Target, a DUF6250 domain-containing protein: MIHFKNSSRIVLLLVSTFFFISCETSTKVLYADDFDKNLDNWVVEQMEDGFVEINNKQLEISQENGAVVWFKHKLQTPVTIEYNITVVDKGGKHDRVADMNCFWMANDPANSDFFKNSELRGGVFSNYFPLSLYYVGYGGHNNTKTRFRKHFGNGERPLKPEHDIENPKFQIIANTANHIKIVVTENSTQYFCNNNLVYNIEDENLYRSGYFGFRSYKNHLLIDTFNITKP

Starting minibinder: MSEKELLRRARKEQRKKINIIINKLYQELDEVEAEMYKVAAEKPSGATEARMAELKARRALILELIKELLKMNKESFKLDS

Predicted complex (target, then binder):
């Protein structure tokens, strides 16, 4: 994105050879998925006993154990990721109010082809710890904790005390759409839920490119209105 | 059931048991790192420096164990590919 400022009032008054430098902040949609056709934009890594399907114009994930559903296009900062997600609690087989999770800016230090190891990862959570990425576990520990971790790509994934939140304000609201917004800029990333800022991370070594994925664990998720934008 | 299929099933079960151990090691790692944050917030002293050194050594060992177990699972998976 090229930042420029609108012409100054002085430029208008001079009627001269000054040329305008303006900062354009208009949002541009890079990718969108309304989940109305197929999963061709996504790579599914899942453990047995569950499904990842399109039903009623939503991505529906229902899992006995773990799954990760990756958007197949690599993202570049600056970028904003948005979607609606419902954690279903209606007495279904896999219904559980917990673990509204995601990864963003993910890379595999062992492989430049990120999807070469999709089968090995297979939805098993510890197989994702060697990736470099940002993680939010929203409503973990049966909807009592919300956590952020930076995964360093070497198995390290520290949990800073200020990122381990036990606050009812940042717990899952079941059976309703929760709006998620993730902003990634040059030196920072933010995670919003229902327009509330949950994490504001400044990182001198920010991951500037990578993949986005939904993470399901023993739950039932409905996802819609997926958009990737740039400012 | 063929010998090949029996080996494949046995290796899959081995990987499952290894994953249980890896998960326990990550839980221990979280506990060690949480203690390191607490010690780092205390007033510096000879005692806090000694405690931090012990915690760092413990953390390094846990990370090395996790690394070796992940390697074992990767090699086990390749044999079934």
């Amino acid at each position: 994105m090229i930042h420029f400022k609108n012409s100054s009032r002085i430029v208008l008054l001079l009627v001269s050879t000054f040329f305008f430098i303006s900062c354009e902040t208009s949002t541009k949609v890079l990718y969108a998925d309304d989940f109305d056709k197929n999963l061709d934009n996504w790579v599914v890594e899942q453990m047995e006993d569950g499904f990842v399907e399109i039903n009623n114009k939503q991505l529906e994930i229902s899992q006995e154990n773990g799954a990760v559903v990756w958007f197949k296009h690599k993202l570049q900062t600056p970028v904003t990721i948005e979607y609606n997600i419902t954690v279903v609690d209606k007495g279904g087989k896999h219904d559980r109010v917990a673990d509204m999770n995601c990864f963003w800016m993910a890379n595999d230090p062992a492989n430049s082809d990120f999807f070469k190891n999709s089968e090995l990862r297979g939805g098993v959570f510890s197989n994702y710890f060697p990736l470099s990425l940002y993680y939010v576990g929203y409503g973990g520990h049966n909807n009592t904790k919300t956590r952020f971790r930076k995964h360093f790509g070497n198995g390290e994934r520290p949990l800073k005390p200020e990122h381990d939140i036990e606050n009812p304000k940042f717990q899952i609201i079941a059976n309703t759409a929760n709006h998620i917004k993730i902003v990634v800029t040059e030196n920072s990333t933010q995670y919003f839920c229902n327009n509330n800022l949950v994490y504001n991370i400044e990182d001198e070594n920010l991951y500037r490119s990578g993949y986005f994925g939904f993470r399901s664990y023993k739950n039932h998720l409905l996802i819609d209105t997926f958009n990737i934008t740039k400012p | 059931m063929s010998e090949k299929e029996l080996l494949r099933r046995a290796r899959k079960e081995q990987r499952k048991k290894i994953n249980i151990i890896i998960n326990k090691l990550y839980q221990e790692l979280d506990e060690v790192e949480a203690e390191m944050y607490k010690v780092a917030a205390e007033k510096p002293s000879g005692a806090t420096e000694a405690r931090m050194a012990e915690l760092k050594a413990r953390r390094a060992l846990i990370l090395e164990l996790i690394k070796e177990l992940l390697k074992m699972n990767k090699e086990s998976f390749k044999l079934d590919s």

All structures and binding effects described here are computed, not measured.

## Candidate 1

What does R59Y+K67N, in the binder's second helix, do to the starting design?

Result: Predicted binding is improved. Y59 gives up arginine's salt bridge to target E156 but still packs against it, while N67 newly grazes target N154. Elsewhere, binder E33 gains contacts with target P158 and L159, and binder L63 with target G155, suggesting a better fit along this loop. This becomes the running best.

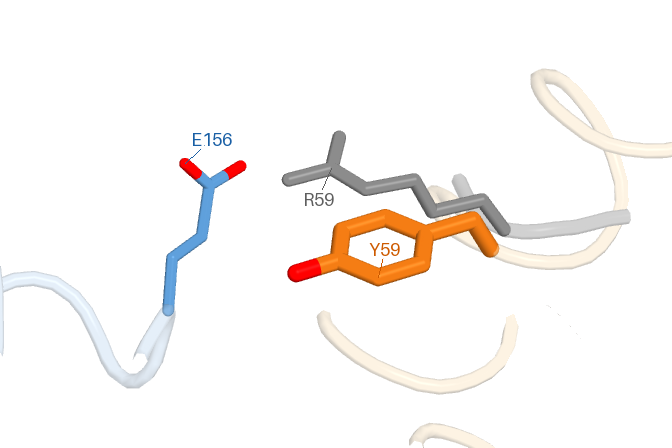
R59Y beside target E156, with the old side chain gray, the new one orange and target residues blue. Here and below, any dashes link polar atoms that lie close in one sampled model; only those that persist from model to model count as bonds in the text.

## Candidate 2

How does the running best respond to K16R+D30Y+Y59K, spanning both helices?

Result: Predicted affinity is far lower, and the binder cannot be placed reliably. K16 had no stable partner, but D30 formed salt bridges with target R149 and R157, and Y59 lay against target E156. Losing the negative charge beside those arginines is one plausible cause.

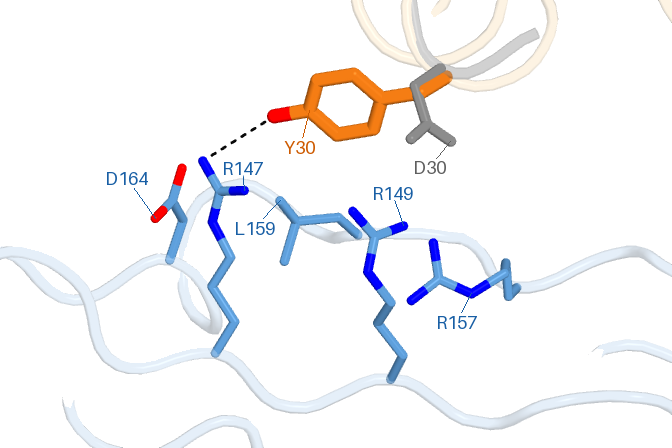
D30Y with target R147, R149, R157, L159 and D164.

## Candidate 3

What follows from N19D+N23Q+Y26K in the first helix?

Result: The modelled interface deteriorates sharply, leaving no trustworthy arrangement. N19 had brushed the target, and N23 hydrogen-bonded to target S126. Y26 rested on target S126 and F129 and bonded to the G155 backbone, a role that flexible, charged lysine probably fills poorly.

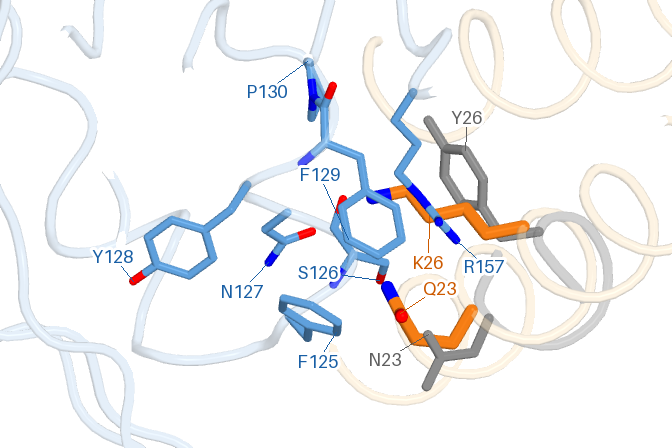
Y26K+N23Q overlaid on the earlier complex, near target S126, F129 and R157.

## Candidate 4

How does Y26F+F77R, with a mutation in each helix, fare?

Result: Predicted binding is greatly reduced, and the binder's position is uncertain. F26 lacks the hydroxyl that could bond to target G155, while R77 puts a charge where a ring covered target E119 and L120. Either could be responsible.

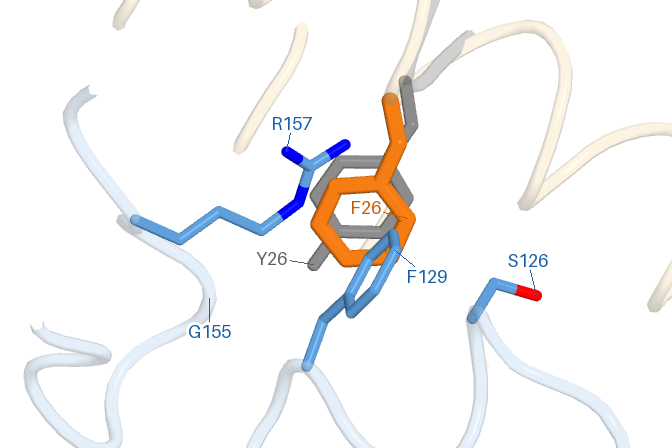
Y26F overlaid on the earlier complex, with target S126, F129, G155 and R157.

## Candidate 5

What if the first helix carries I22H+E33I?

Result: Predicted affinity is much lower, with no dependable placement. I22 only skimmed target S126, whereas E33 packed against target P158 and hydrogen-bonded to the L159 backbone. Isoleucine's side chain cannot make that bond, which may contribute.

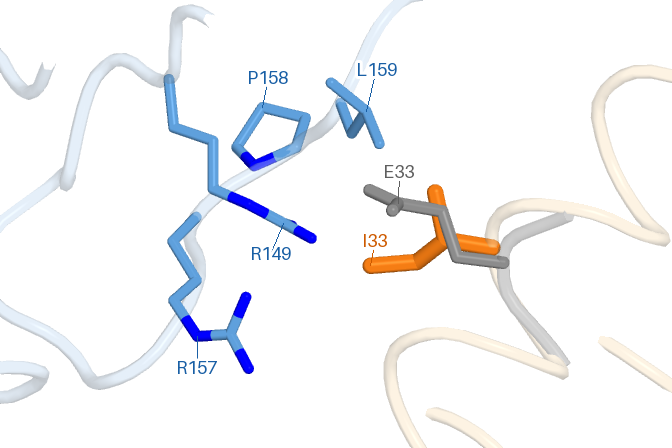
E33I overlaid on the earlier complex, with target R149, R157, P158 and L159.

## Candidate 6

What comes of smaller side chains on both helices, through N23S+E33A+F77L?

Result: The modelled interface deteriorates greatly. S23 loses the hydrogen bond to target S126, A33 releases target P158 and L159, and L77 keeps target L120 but not E119. Binder D30 also loses its salt bridge to target R157. New contacts from binder N19, Y26 and L70 apparently cannot compensate.

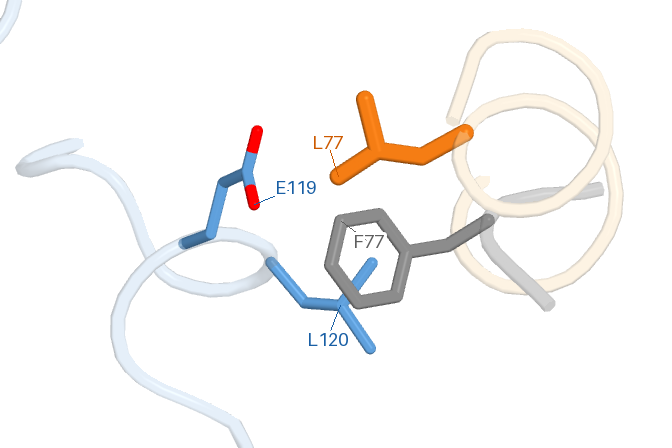
F77L with target E119 and L120.

## Candidate 7

Where does R15K+N19L+Y26F, all in the first helix, lead?

Result: Predicted binding is severely reduced, and no reliable complex emerges. R15 and N19 had little or no target contact. Suspicion again falls on losing binder Y26's bond to target G155, although Y26F is never tested alone.

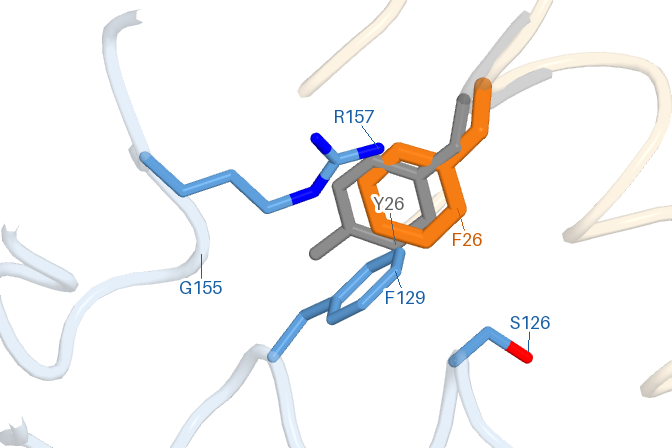
Y26F superimposed on the earlier complex, near target S126, F129, G155 and R157.

## Candidate 8

What is the effect of K16A+L63M, in the first and second helices respectively?

Result: Predicted affinity is far lower. Position 16 has no lasting target contact before or after, but M63 loses leucine's packing against target G155 and E156. Binder N23 also loses its bond to target S126, and binder L70 its packing on target P130. Branched leucine may seat the helix better than flexible methionine.

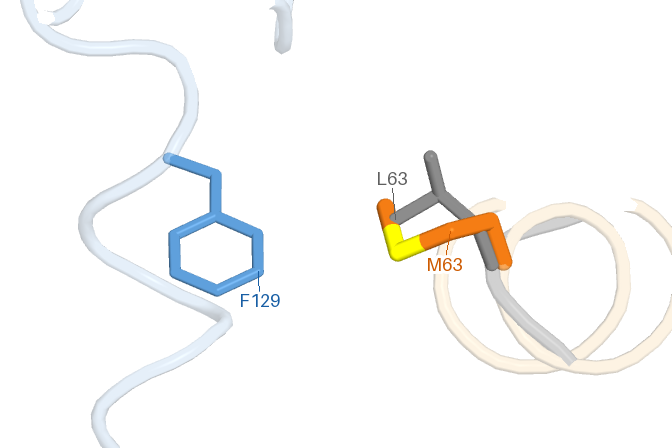
L63M near target F129, with the old binder overlaid on the new complex.

## Candidate 9

What happens when Y26I+Y37G+F77N replaces aromatic residues across both helices?

Result: The modelled interface deteriorates badly, and the binder sits differently. I26 meets target F125 instead of tyrosine's partners, G37 only grazes the target L159–P161 stretch that Y37 covered, and N77 leaves target E119 and L120. Glycine may also destabilize the first helix.

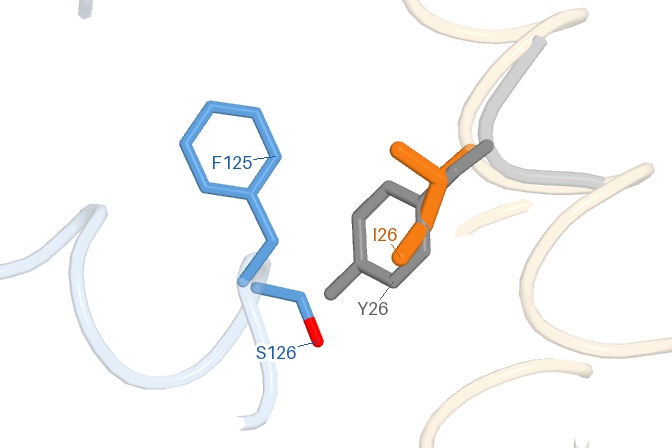
Y26I near target F125 and S126, with the old binder overlaid on the new complex.

## Candidate 10

How does S2T+N23E+K74I, covering the N-terminal loop and both helices, compare?

Result: Predicted affinity is higher. Position 2 stays uninvolved, E23 trades a hydrogen bond to target S126 for light contact with V124 and S126, and I74 touches target L120 less than lysine did. Binder Y26 gains packing on target G155, but the contacts do not clearly explain the improvement. These mutations join the running best.

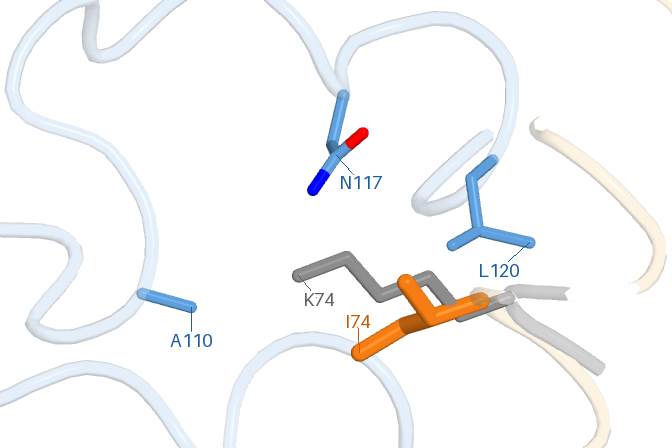
K74I with target A110, N117 and L120.

## Candidate 11

What does K71Q+F77V do in the second helix?

Result: Predicted binding is reduced. Position 71 engages the target in neither form. V77 holds target L120 but loses E119, suggesting that valine is too small to span both. Binder N67 also loses a hydrogen bond it had formed to the target N154 backbone.

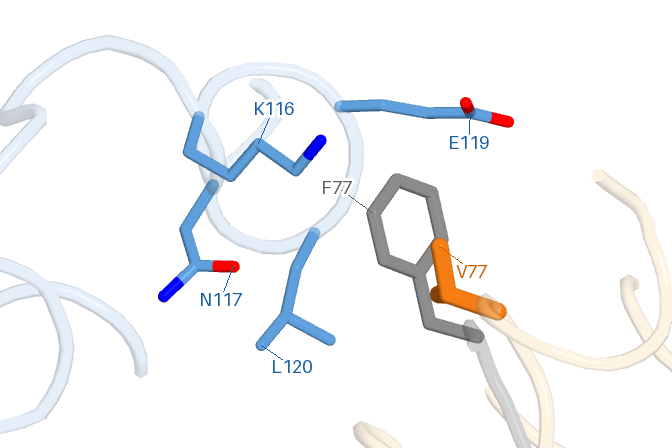
F77V with target K116, N117, E119 and L120.

## Candidate 12

How do the nonpolar replacements Y26I+E33M perform in the first helix?

Result: The modelled interface deteriorates. I26 keeps target F129 but loses G155, and M33 lies against target P158 and L159 without glutamate's hydrogen bond. Extra packing from binder N19 and I22 seems insufficient to replace the bonds to the target's backbone.

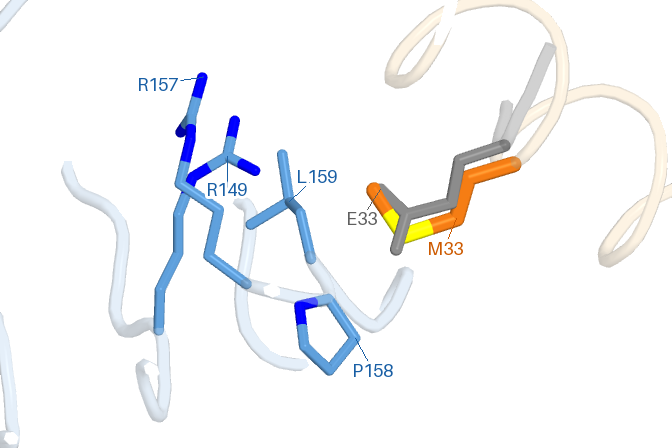
E33M with target R149, R157, P158 and L159.

## Candidate 13

What happens with E3L+E33D in the first helix, together with K78A in the second?

Result: Predicted binding is essentially unchanged, so the running best stays. Positions 3 and 78 remain without stable partners. Though shorter, D33 preserves the packing on target P158 and the bond to L159, suggesting that either carboxylate serves. Binder Y26 and Y37 gain packing, while binder N67 loses its bond to target N154.

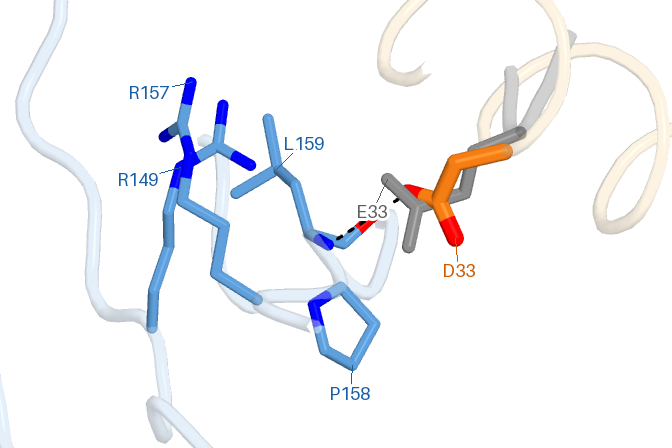
E33D with target R149, R157, P158 and L159.

## Candidate 14

What does N19E+R58E+L70F, spread over both helices, bring?

Result: The modelled interface improves. Where asparagine made only glancing contact, the longer E19 packs against target V124 and N127 and hydrogen-bonds to the latter. F70 keeps target P130 and adds S126, while position 58 remains uninvolved. Greater reach at 19, 70 or both probably helps, and all three mutations are carried forward.

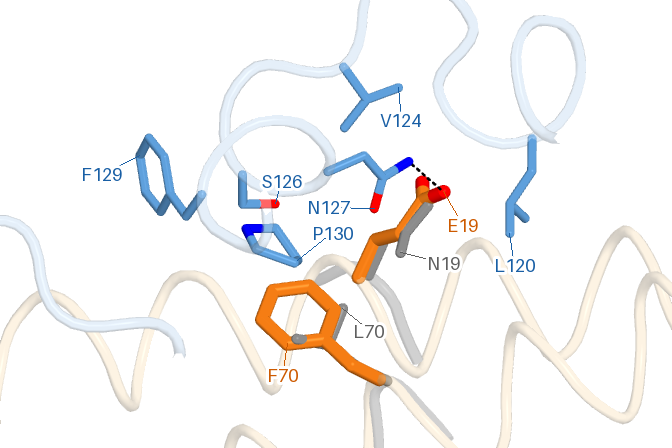
N19E+L70F with target L120, V124, S126, N127, F129 and P130.

## Candidate 15

How does Y26I+E33K in the first helix fare alongside L63Y in the second?

Result: Predicted affinity is much lower, with no credible bound arrangement. Y26, E33 and L63 all contacted the target's G155–L159 loop. Isoleucine removes a hydrogen-bonding group, lysine reverses a charge near target arginines, and tyrosine may crowd the loop, but their effects cannot be separated.

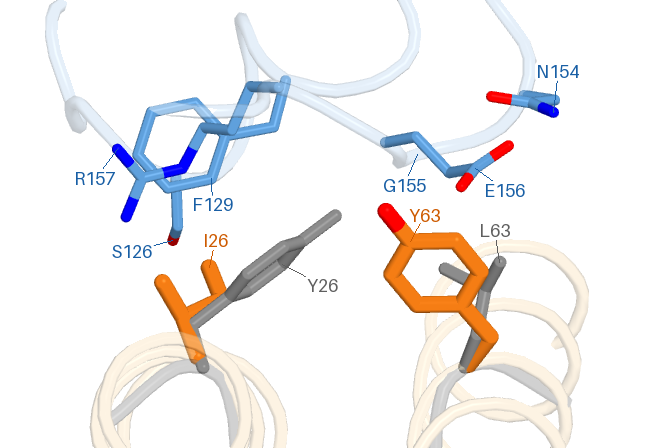
L63Y+Y26I overlaid on the earlier complex, near target F129, G155, E156 and R157.

## Candidate 16

What if E19Y+L63F adds an aromatic ring to each helix?

Result: Predicted binding is reduced. Y19 retains target V124 and N127, and F63 retains target G155 and E156. However, binder Y59 loses target E156 and binder Y37 loses target L159, even as binder K12 and D30 gain salt bridges. The bulkier rings may shift the surrounding fit.

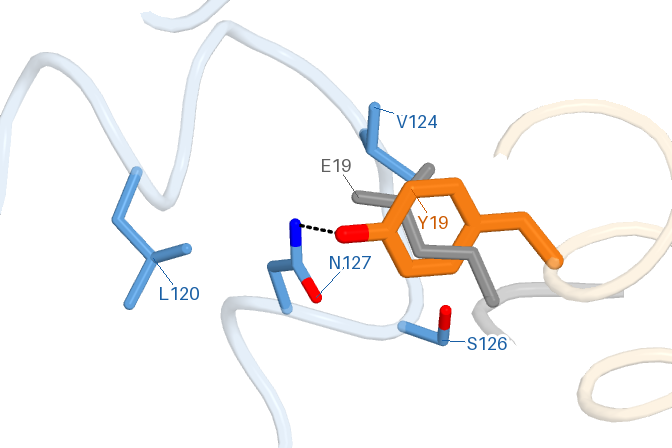
E19Y with target L120, V124, S126 and N127.

## What the predictions favor

The best design is candidate 14, carrying S2T+N19E+N23E+R58E+R59Y+K67N+L70F+K74I, with predicted binding greatly improved over the start.

Its sequence: MTEKELLRRARKEQRKKIEIIIEKLYQELDEVEAEMYKVAAEKPSGATEARMAELKAEYALILELINELFKMNIESFKLDS

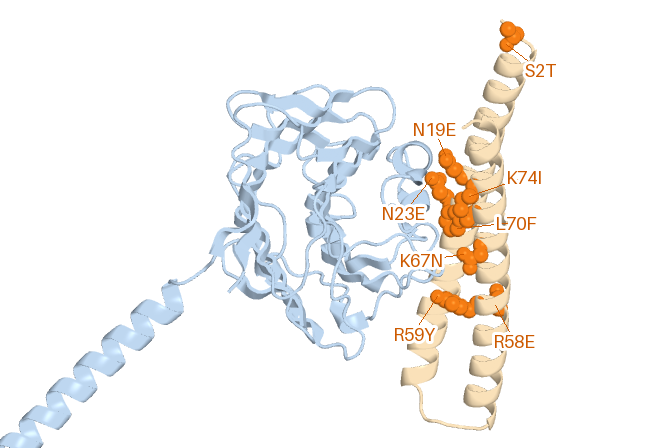
The final complex, with the target pale blue, the binder pale orange and side chains that differ from the start as orange spheres.

The predictions favor hydrogen bonds to the backbone of the target's loop: tyrosine at binder position 26 for G155, and glutamate or aspartate at 33 for L159. Around them, binder D30 pairs with target R157, binder Y37 covers target L159–P161, and binder Y59, L63 and N67 line target N154–E156.

Elsewhere, they favor glutamate at 19 against target V124 and N127, and phenylalanines at 70, over target S126 and P130, and at 77, over target E119 and L120.

Because mutations always come in groups, each preference is an inference. With that caution, the predictions argue against replacing binder Y26 or L63, removing the negative charge at 30 or 33, or giving up the rings at 37 and 77.